The binder covers a mostly helical patch of its target, where exposed hydrophobic side chains lie among charged ones, with strand and loop residues at the edges. The target is a putative Se/S carrier protein-like domain-containing protein from Bacillales, possibly just one domain of it, and the binder is a nanobody. Every structure and binding effect described here is predicted by computation, not measured.

Target sequence: MLIAFDSTQQALRAEMLLEYADIDIDIRPTPKEITAGCALSIEFPNEDLERVKPILREEKVEIRGLFQSSGSGYEMINF

Starting nanobody: QVQLQESGGGLVQPGGSLRLSCAASGDFSSIYAVGWYRQAPGHQRELVAVKTKGSDPFYTESVKGRFTISRDNARKMVYLQMNSLKPEDTAVYYCNALRSRRSGSGLDLYEYWGQGTQVTVSS

The predicted pose of the binder on its target:
């Protein structure tokens, strides 16, 4: 799963919040297929999606979207 | 409060090296993330490197493998080691810090900037 952002500050805020929640995350370059304002994206394990969602909602993290890898591309999921 | 002061910029030939320094004053222990940005004439300021407490450093693709960000908590310093410099690296380089604070709406980051140091790579 990938989180894309339009703001570097929001990307780093999300990194901090998810790291404090002990979620196994990576900072990744935003894939070229994803139109976003920030070069930073966050990758996390698919099994953690239901832990990530409430963190993003409750802390009001501004994101471009949540994306799932699908073979050769990315599909935005409803959040 | 945090104040940042950059140093170590200058003129260097292509293939050369520079080490930028950023001295922090104030509450450095609350700094969650440190970073370097650069701005060339006629361009927007761009992220070069960022280091958080939680993750490996991130580098923009054009500097990966050539630049290294580091943080010295005891000396309250942030560094950018720049190797194999290219004319495209010519810019004003800015030190950046993000302080964490719990607010009424959650855990937030507050941003602080240095004044910048000029790096010029020219033959």
């Amino acid at each position: 799963m990938l989180i894309a952002f339009d703001s570097t500050q929001q990307a780093l805020r999300a990194e901090m919040l998810l790291e404090y929640a002990d979620i196994d995350i990576d900072i990744r370059p935003t894939p070229k297929e994803i139109t976003a304002g920030c070069a930073l994206s966050i990758e996390f394990p698919n099994e953690d999606l239901e832990r990530v969602k409430p963190i993003l909602r409750e802390e009001k993290v501004e994101i471009r979207g949540l994306f799932q890898s699908s073979g050769s591309g990315y599909e935005m999921i409803n959040f | 409060q945090v104040q940042l002061q950059e140093s170590g910029g200058g003129l260097v030939q292509p293939g050369g090296s520079l080490r930028l320094s950023c001295a922090a004053s104030g509450d450095f222990s609350s700094i969650y993330a440190v970073g370097w940005y650069r701005q060339a004439p006629g361009h927007q300021r761009e992220l070069v490197a960022v280091k958080t407490k939680g993750s490996d450093p991130f580098y923009t693709e054009s500097v990966k493998g050539r630049f290294t960000i580091s943080r010295d908590n005891a000396r309250k310093m942030v560094y950018l080691q720049m190797n194999s410099l290219k004319p495209e690296d010519t810019a004003v380089y800015y030190c950046n810090a993000l302080r964490s604070r719990r607010s009424g709406s959650g855990l937030d980051l507050y941003e602080y900037w240095g004044q910048g140091t000029q790096v010029t790579v020219s033959s």

Residues are numbered sequentially along each chain, not by an antibody scheme. Edits are always in the binder. Each candidate is made from, and compared with, the baseline, meaning the best design so far.

What happens with Gly54→Leu and Asp108→Leu? Gly54, in CDR2, only grazes target Glu15 and Glu19, while Asp108, in CDR3, has no lasting contact.

Result: The candidate is expected to be a weaker binder. Leu54 reaches target Glu19 and Tyr20, and Leu108 finds no steady partner. Binder Ser55 loses its backbone hydrogen bond to target Glu15 and its contact with Ile27, and binder Tyr32 stops packing against Glu15. The added bulk may displace CDR2.

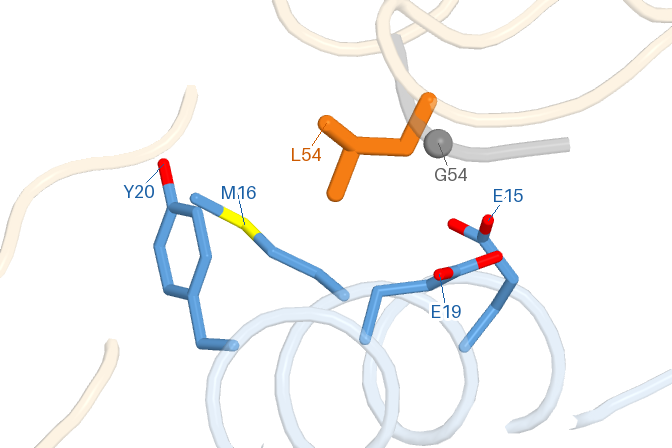
Gly54→Leu near target Glu15, Met16, Glu19 and Tyr20, with the old side chain gray, the new one orange and target residues blue. Each close-up shows one of several predicted models, with close polar atoms joined by dashes; the text counts only contacts that most of the models share.

How does Gly54→Gln fare alongside Leu109→Ala? Gly54 brushes the same glutamates. Leu109, in CDR3, rests against target Arg13 and Met16 and hydrogen-bonds to Gln9 through its backbone.

Result: The pair is predicted to weaken binding greatly, and no reliable bound structure emerges. Alanine gives up most of leucine's hydrophobic surface, while glutamine may crowd CDR2. Either could be responsible.

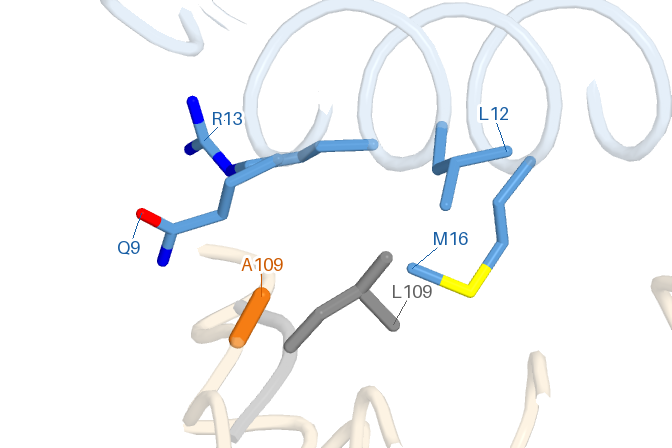
Leu109→Ala with target Gln9, Leu12, Arg13 and Met16.

What about Leu98→Ile with Gly106→Val, both in CDR3? Leu98 lies against target Leu12, and Gly106 skims Glu59.

Result: These edits are expected to hurt badly. Ile98 hardly reaches Leu12, and Val106 only grazes target Arg13 and Glu59. Binder Ser55 trades its backbone bond to target Glu15 for a hydrogen bond to Glu19. Isoleucine branches closer to the backbone than leucine, which may spoil the fit against Leu12.

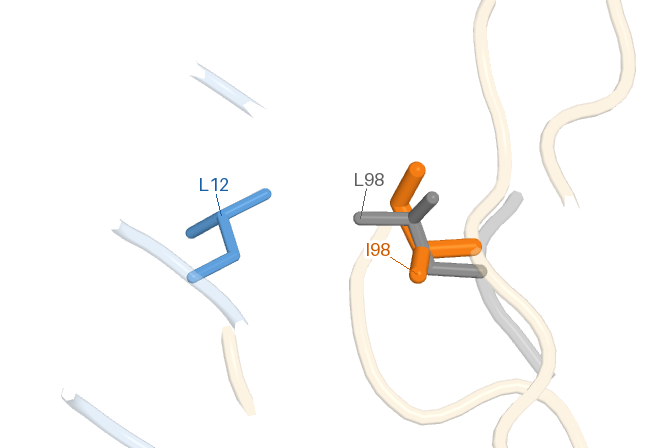
Leu98→Ile beside target Leu12.

What does Tyr32→Phe do? This CDR1 tyrosine hydrogen-bonds to target Glu15 and packs against Glu15, Met16 and Tyr20.

Result: The edit is predicted to weaken binding. Phe32 touches target Leu12 and Met16, but the tyrosine's bond to Glu15 is gone, as is the backbone bond from binder Ser55. Since only a hydroxyl is removed, that group probably positions the ring and helps satisfy the glutamate.

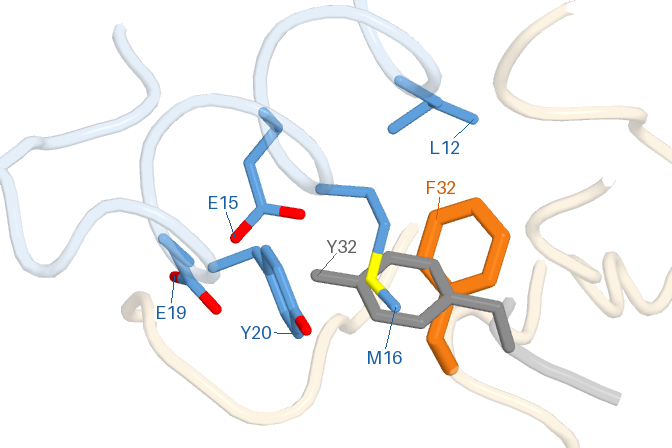
Tyr32→Phe among target Leu12, Glu15, Met16, Glu19 and Tyr20.

How do Leu107→Phe and Asp108→Ile compare with the baseline? Leu107, in CDR3, covers target Met16 and Leu17 and makes backbone hydrogen bonds to Arg13 and Glu59. Asp108 has no regular partner.

Result: A weaker binder is expected. Phe107 lies on target Met16 and Tyr20 without those backbone bonds, and Ile108 makes no steady contact. Binder Arg102 leaves target Glu59 for Tyr20, and binder Ser55 again swaps its Glu15 backbone bond for a bond to Glu19. The ring may be too large to let the loop settle.

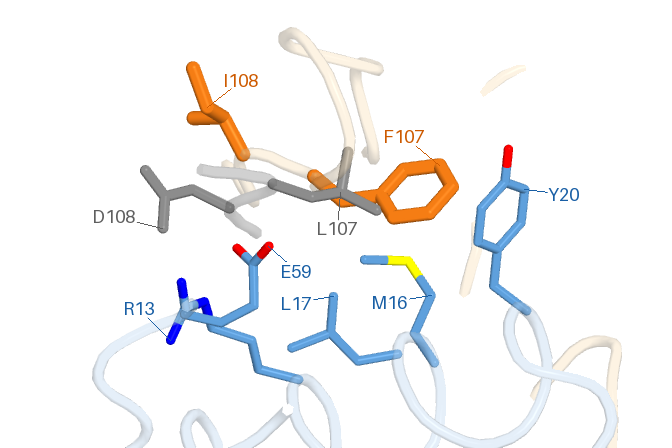
Leu107→Phe and Asp108→Ile near target Arg13, Met16, Leu17, Tyr20 and Glu59.

What follows from Phe58→Asp and Ser105→His? Phe58, in CDR2, spreads over target Ile27, Arg28, Pro29 and Leu40. Ser105, in CDR3, has no persistent contact.

Result: Together they are expected to hurt severely, and the complex cannot be modelled with confidence. A small charged group is a poor cover for this largely hydrophobic patch, so Asp58 is the likelier cause, though it is not tested alone.

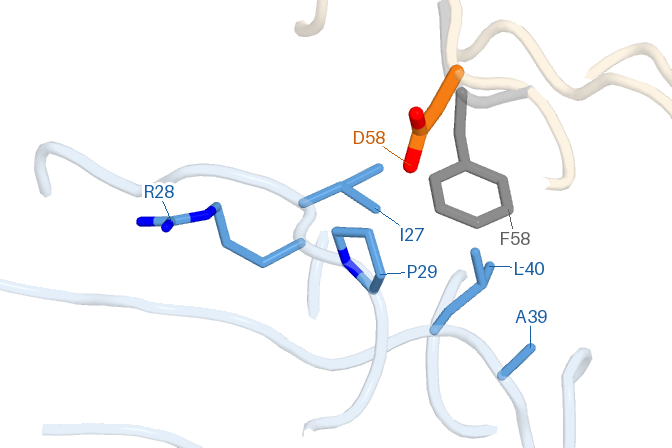
Phe58→Asp, laid onto the baseline's pose, with target Ile27, Arg28, Pro29, Ala39 and Leu40.

What is the effect of Ser100→His? This small CDR3 residue sits against target Met16.

Result: Histidine is predicted to weaken binding. It keeps Met16 and adds target Tyr20, but binder Ser55 loses its backbone bond to target Glu15. The larger ring may nudge the binder out of position, costing more than the extra contact returns.

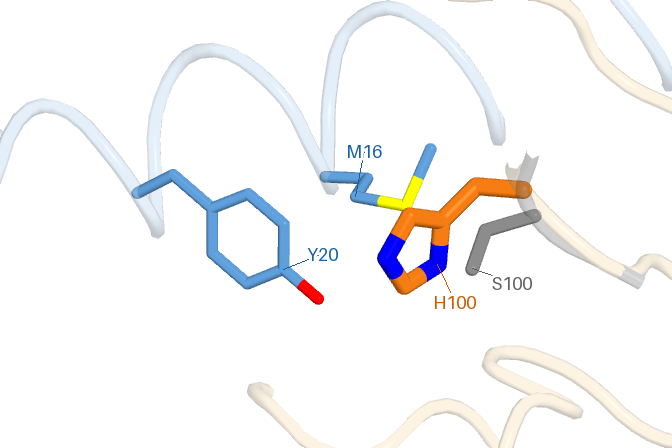
Ser100→His beside target Met16 and Tyr20.

What comes of Val50→Trp with Arg102→Lys? Val50, in CDR2, touches target Leu12 and Leu40, and Arg102, in CDR3, forms a salt bridge with Glu59.

Result: This candidate is expected to be a far weaker binder, with no dependable placement on the target. Lysine preserves the charge, whereas tryptophan is much larger than valine, so crowding at the two leucines is the more plausible explanation.

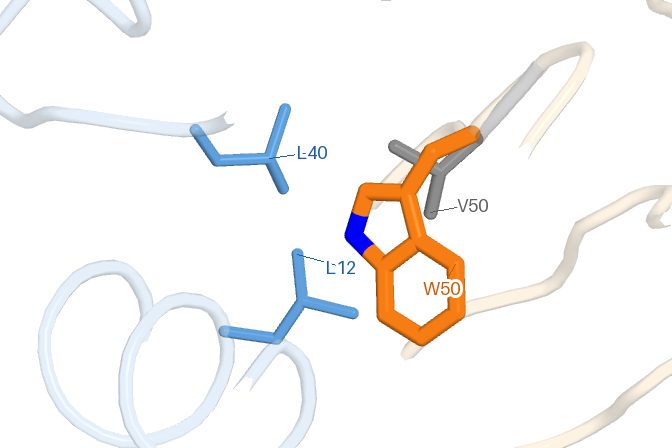
Val50→Trp, laid onto the baseline's pose, with target Leu12 and Leu40.

What happens with Arg101→Ser and Asp108→Gly? Neither original CDR3 residue keeps up a contact with the target.

Result: The pair is predicted to strengthen binding, and both edits enter the baseline. Ser101 has no steady partner, and Gly108 lightly touches target Arg13 and Met16. Binder Glu111 now meets target Gln9, while binder Arg102 loses its salt bridge to Glu59. These contacts do not clearly explain the gain, though removing two charged side chains may let the loop sit differently.

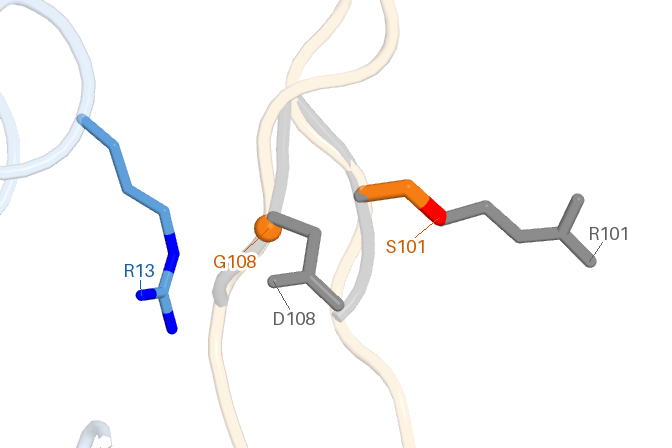
Asp108→Gly and Arg101→Ser, with target Arg13.

How does Leu98→Ile fare with Leu107→Val? In the new baseline, Leu98 touches target Gln9 and Leu12. Leu107 covers Met16, Leu17 and Tyr20, with backbone bonds to Arg13 and Glu59.

Result: The combination is expected to hurt greatly. Ile98 again scarcely reaches Leu12, and Val107 gives up Tyr20 and the Glu59 bond. Backbone bonds from binder Ser55 and Leu109 also disappear, despite minor packing gains elsewhere. Both sites seem to suit leucine's reach better than an early-branching side chain.

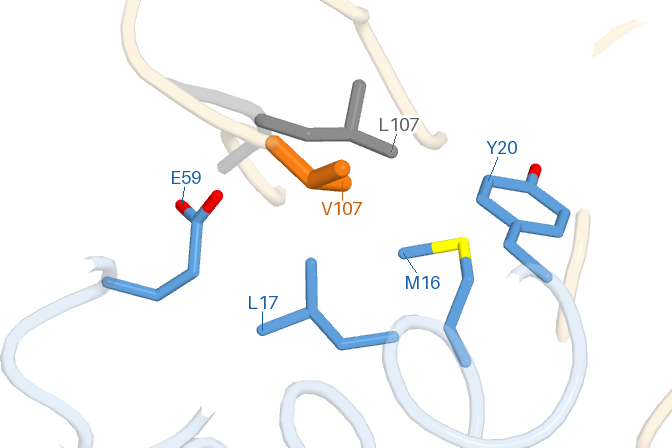
Leu107→Val with target Met16, Leu17, Tyr20 and Glu59.

What about Tyr32→Asn and Gly54→Ile? Tyr32 bonds to target Glu15 and leans on Met16 and Tyr20, while Gly54 just brushes Glu15 and Glu19.

Result: A much weaker binder is expected, and no convincing complex forms in the model. Asparagine can hydrogen-bond but lacks tyrosine's length and ring, and isoleucine may crowd CDR2. Their effects cannot be separated.

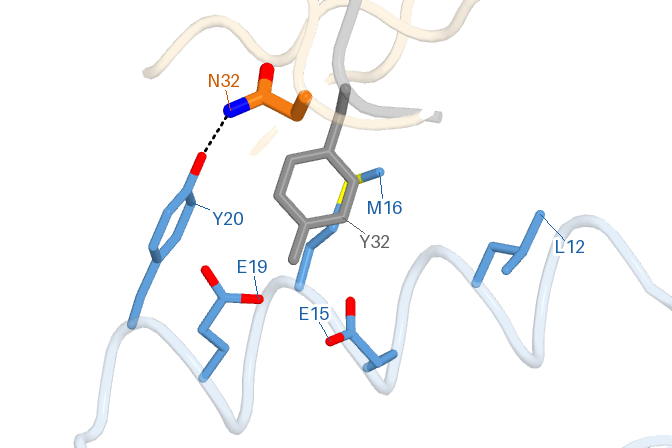
Tyr32→Asn among target Leu12, Glu15, Met16, Glu19 and Tyr20.

What does Gly106→Leu do? The glycine makes only glancing contact with target Glu59.

Result: This edit is expected to help, and it joins the baseline. Leu106 packs against target Glu59 and Lys60, probably using the nonpolar stretches of their side chains, with no contacts lost elsewhere. The earlier valine may have been too short to do this, although it was paired with Leu98→Ile.

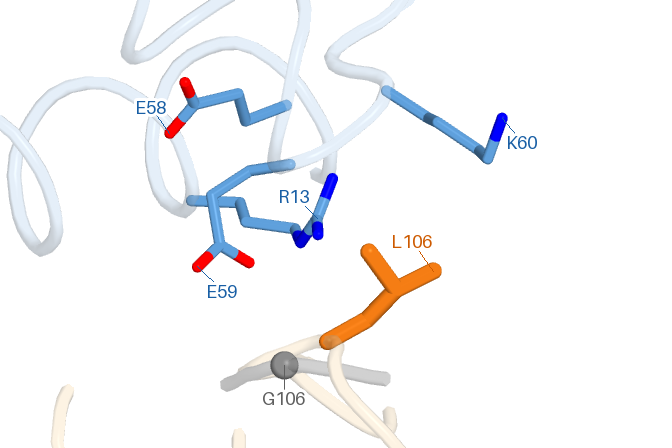
Gly106→Leu near target Arg13, Glu58, Glu59 and Lys60.

What follows from Tyr32→His and Thr52→Arg? Both original residues hydrogen-bond to target Glu15 and pack against it, Thr52 from CDR2. Tyr32 also touches Met16 and Tyr20.

Result: The edits are predicted to weaken binding sharply. Arg52 forms a salt bridge with Glu15 and touches target Leu12, but His32 keeps only Met16. Binder Ser55 loses its bonds to Glu15, and binder Val50 comes off Leu12. A salt bridge apparently cannot replace the closely fitted neutral groups around this glutamate.

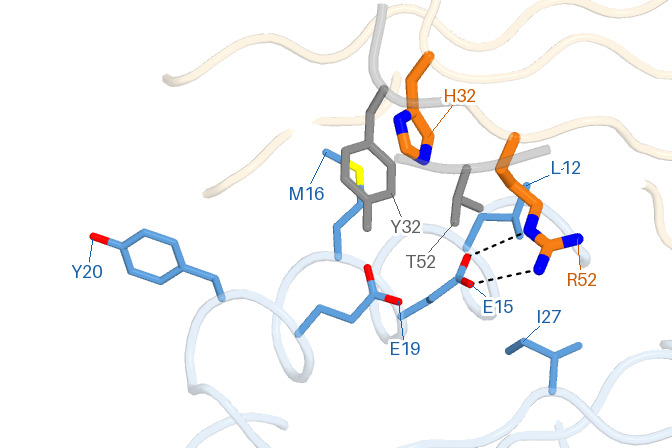
Tyr32→His and Thr52→Arg with target Leu12, Glu15, Met16, Glu19, Tyr20 and Ile27.

How does Gly54→Leu behave by itself? The glycine still sits at the fringe of target Glu15 and Glu19.

Result: It is expected to hurt. Leu54 again gains target Glu19 and Tyr20, while binder Ser55 bonds to Glu19 and loses both Ile27 and its backbone bond to Glu15. Binder Leu106 also slips off target Lys60. Here the leucine alone accounts for the loss, suggesting that CDR2 needs glycine's small size or flexibility to approach closely.

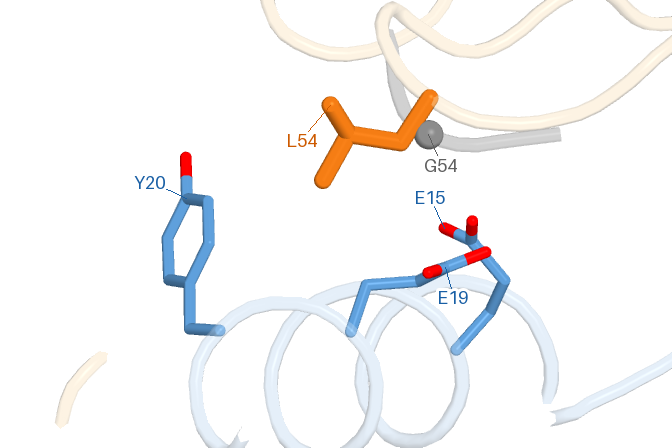
Gly54→Leu beside target Glu15, Glu19 and Tyr20.

What is the effect of Ser29→Asp? This CDR1 serine has no sustained contact with the target.

Result: Predicted binding is essentially unchanged, and the baseline keeps serine. Asp29 also stays clear of the target, so its charge probably has little to act on.

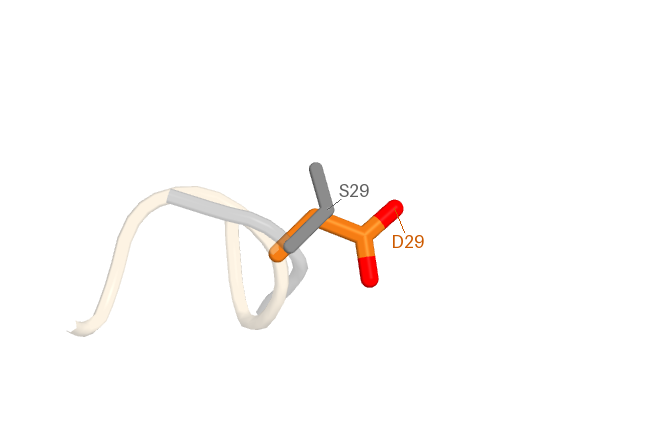
Ser29→Asp, with no target residue close enough to be drawn.

What does Tyr32→Phe do in the present baseline? Tyr32 still bonds to target Glu15 and contacts Met16 and Tyr20.

Result: This time the edit is predicted to weaken binding greatly. Phe32 rests on Glu15 and Met16 but has no hydrogen bond and misses Tyr20. Binder Ser55 loses its Glu15 backbone bond, and binder Leu98 leaves target Gln9. The hydroxyl appears to matter in both settings.

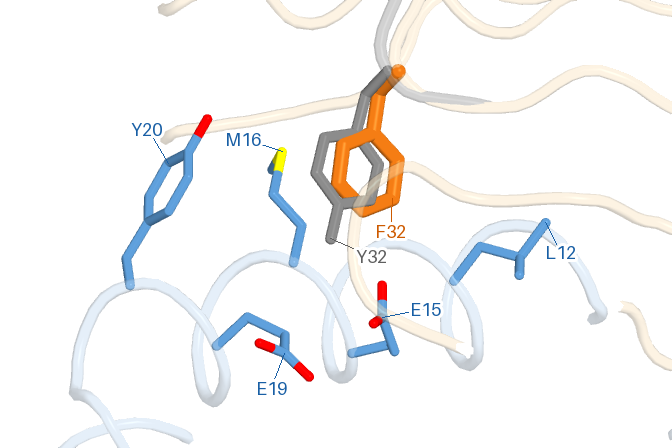
Tyr32→Phe with target Leu12, Glu15, Met16, Glu19 and Tyr20.

How do Ser100→Pro and Gly108→Leu fare? In this baseline, Ser100 only skims target Met16, and Gly108 grazes Arg13 and Met16.

Result: The candidate is expected to be a stronger binder and becomes the baseline. Pro100 packs against Met16 and Leu108 against Arg13, though binder Leu98 loses target Gln9. Proline may stiffen the loop while adding compact hydrophobic surface. Leu108 had no steady contact in an earlier candidate, so its role probably depends on its neighbours. Neither edit can be credited alone.

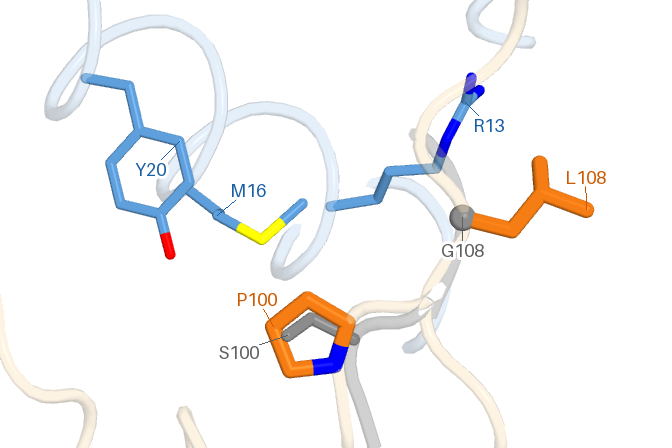
Ser100→Pro and Gly108→Leu with target Arg13, Met16 and Tyr20.

What comes of Gly54→Val with Pro100→Leu? Gly54 lightly touches target Glu15 and Glu19, and Pro100 sits on Met16.

Result: These edits are expected to hurt heavily, leaving no trustworthy bound structure. Valine may crowd CDR2, and leucine adds bulk while removing proline's constraint. Either or both could explain the loss.

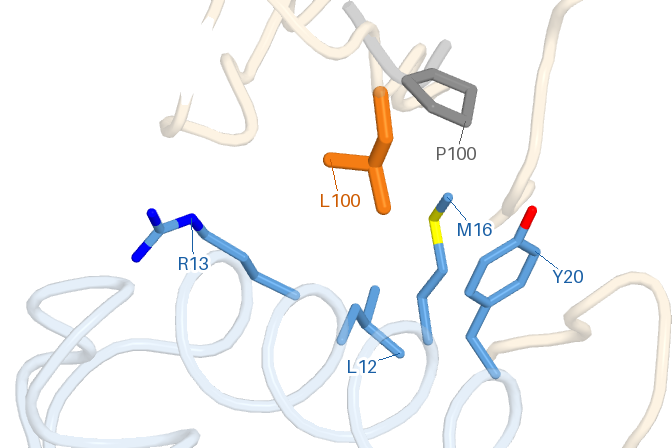
Pro100→Leu near target Leu12, Arg13, Met16 and Tyr20.

The best design overall carries Ser100→Pro, Arg101→Ser, Gly106→Leu and Asp108→Leu (by way of glycine), all in CDR3. It is expected to be a much stronger binder than the starting nanobody, and its interface is modelled with confidence.

Final sequence: QVQLQESGGGLVQPGGSLRLSCAASGDFSSIYAVGWYRQAPGHQRELVAVKTKGSDPFYTESVKGRFTISRDNARKMVYLQMNSLKPEDTAVYYCNALRPSRSGSLLLLYEYWGQGTQVTVSS

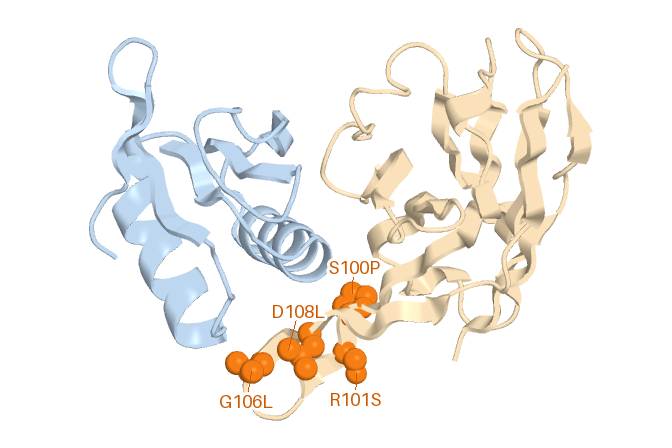
The whole final complex, with the target pale blue, the binder pale orange and side chains that differ from the start as orange spheres.

The predictions favor neutral hydrogen-bonding groups around target Glu15, supplied by binder Tyr32, Thr52 and Ser55, with glycine kept at binder position 54. They also favor hydrophobic cover on the helix: binder Val50 and Leu98 on target Leu12, and compact Pro100 with Leu107 and Leu109 around Met16. Those two leucines anchor CDR3 through backbone bonds as well. At the edges, the preferred design uses Leu106 against target Glu59 and Lys60, Leu108 against Arg13, and aromatic Phe58 over Ile27, Pro29 and Leu40.

The predictions argue most directly against removing the hydroxyl of binder Tyr32 or placing leucine at 54 or histidine at 100. Paired edits also caution against bulk at binder position 50, charge at 58, and replacing the leucines at 98, 107 and 109. Above all, they disfavor new contacts that come at the expense of the hydrogen bonds to target Glu15.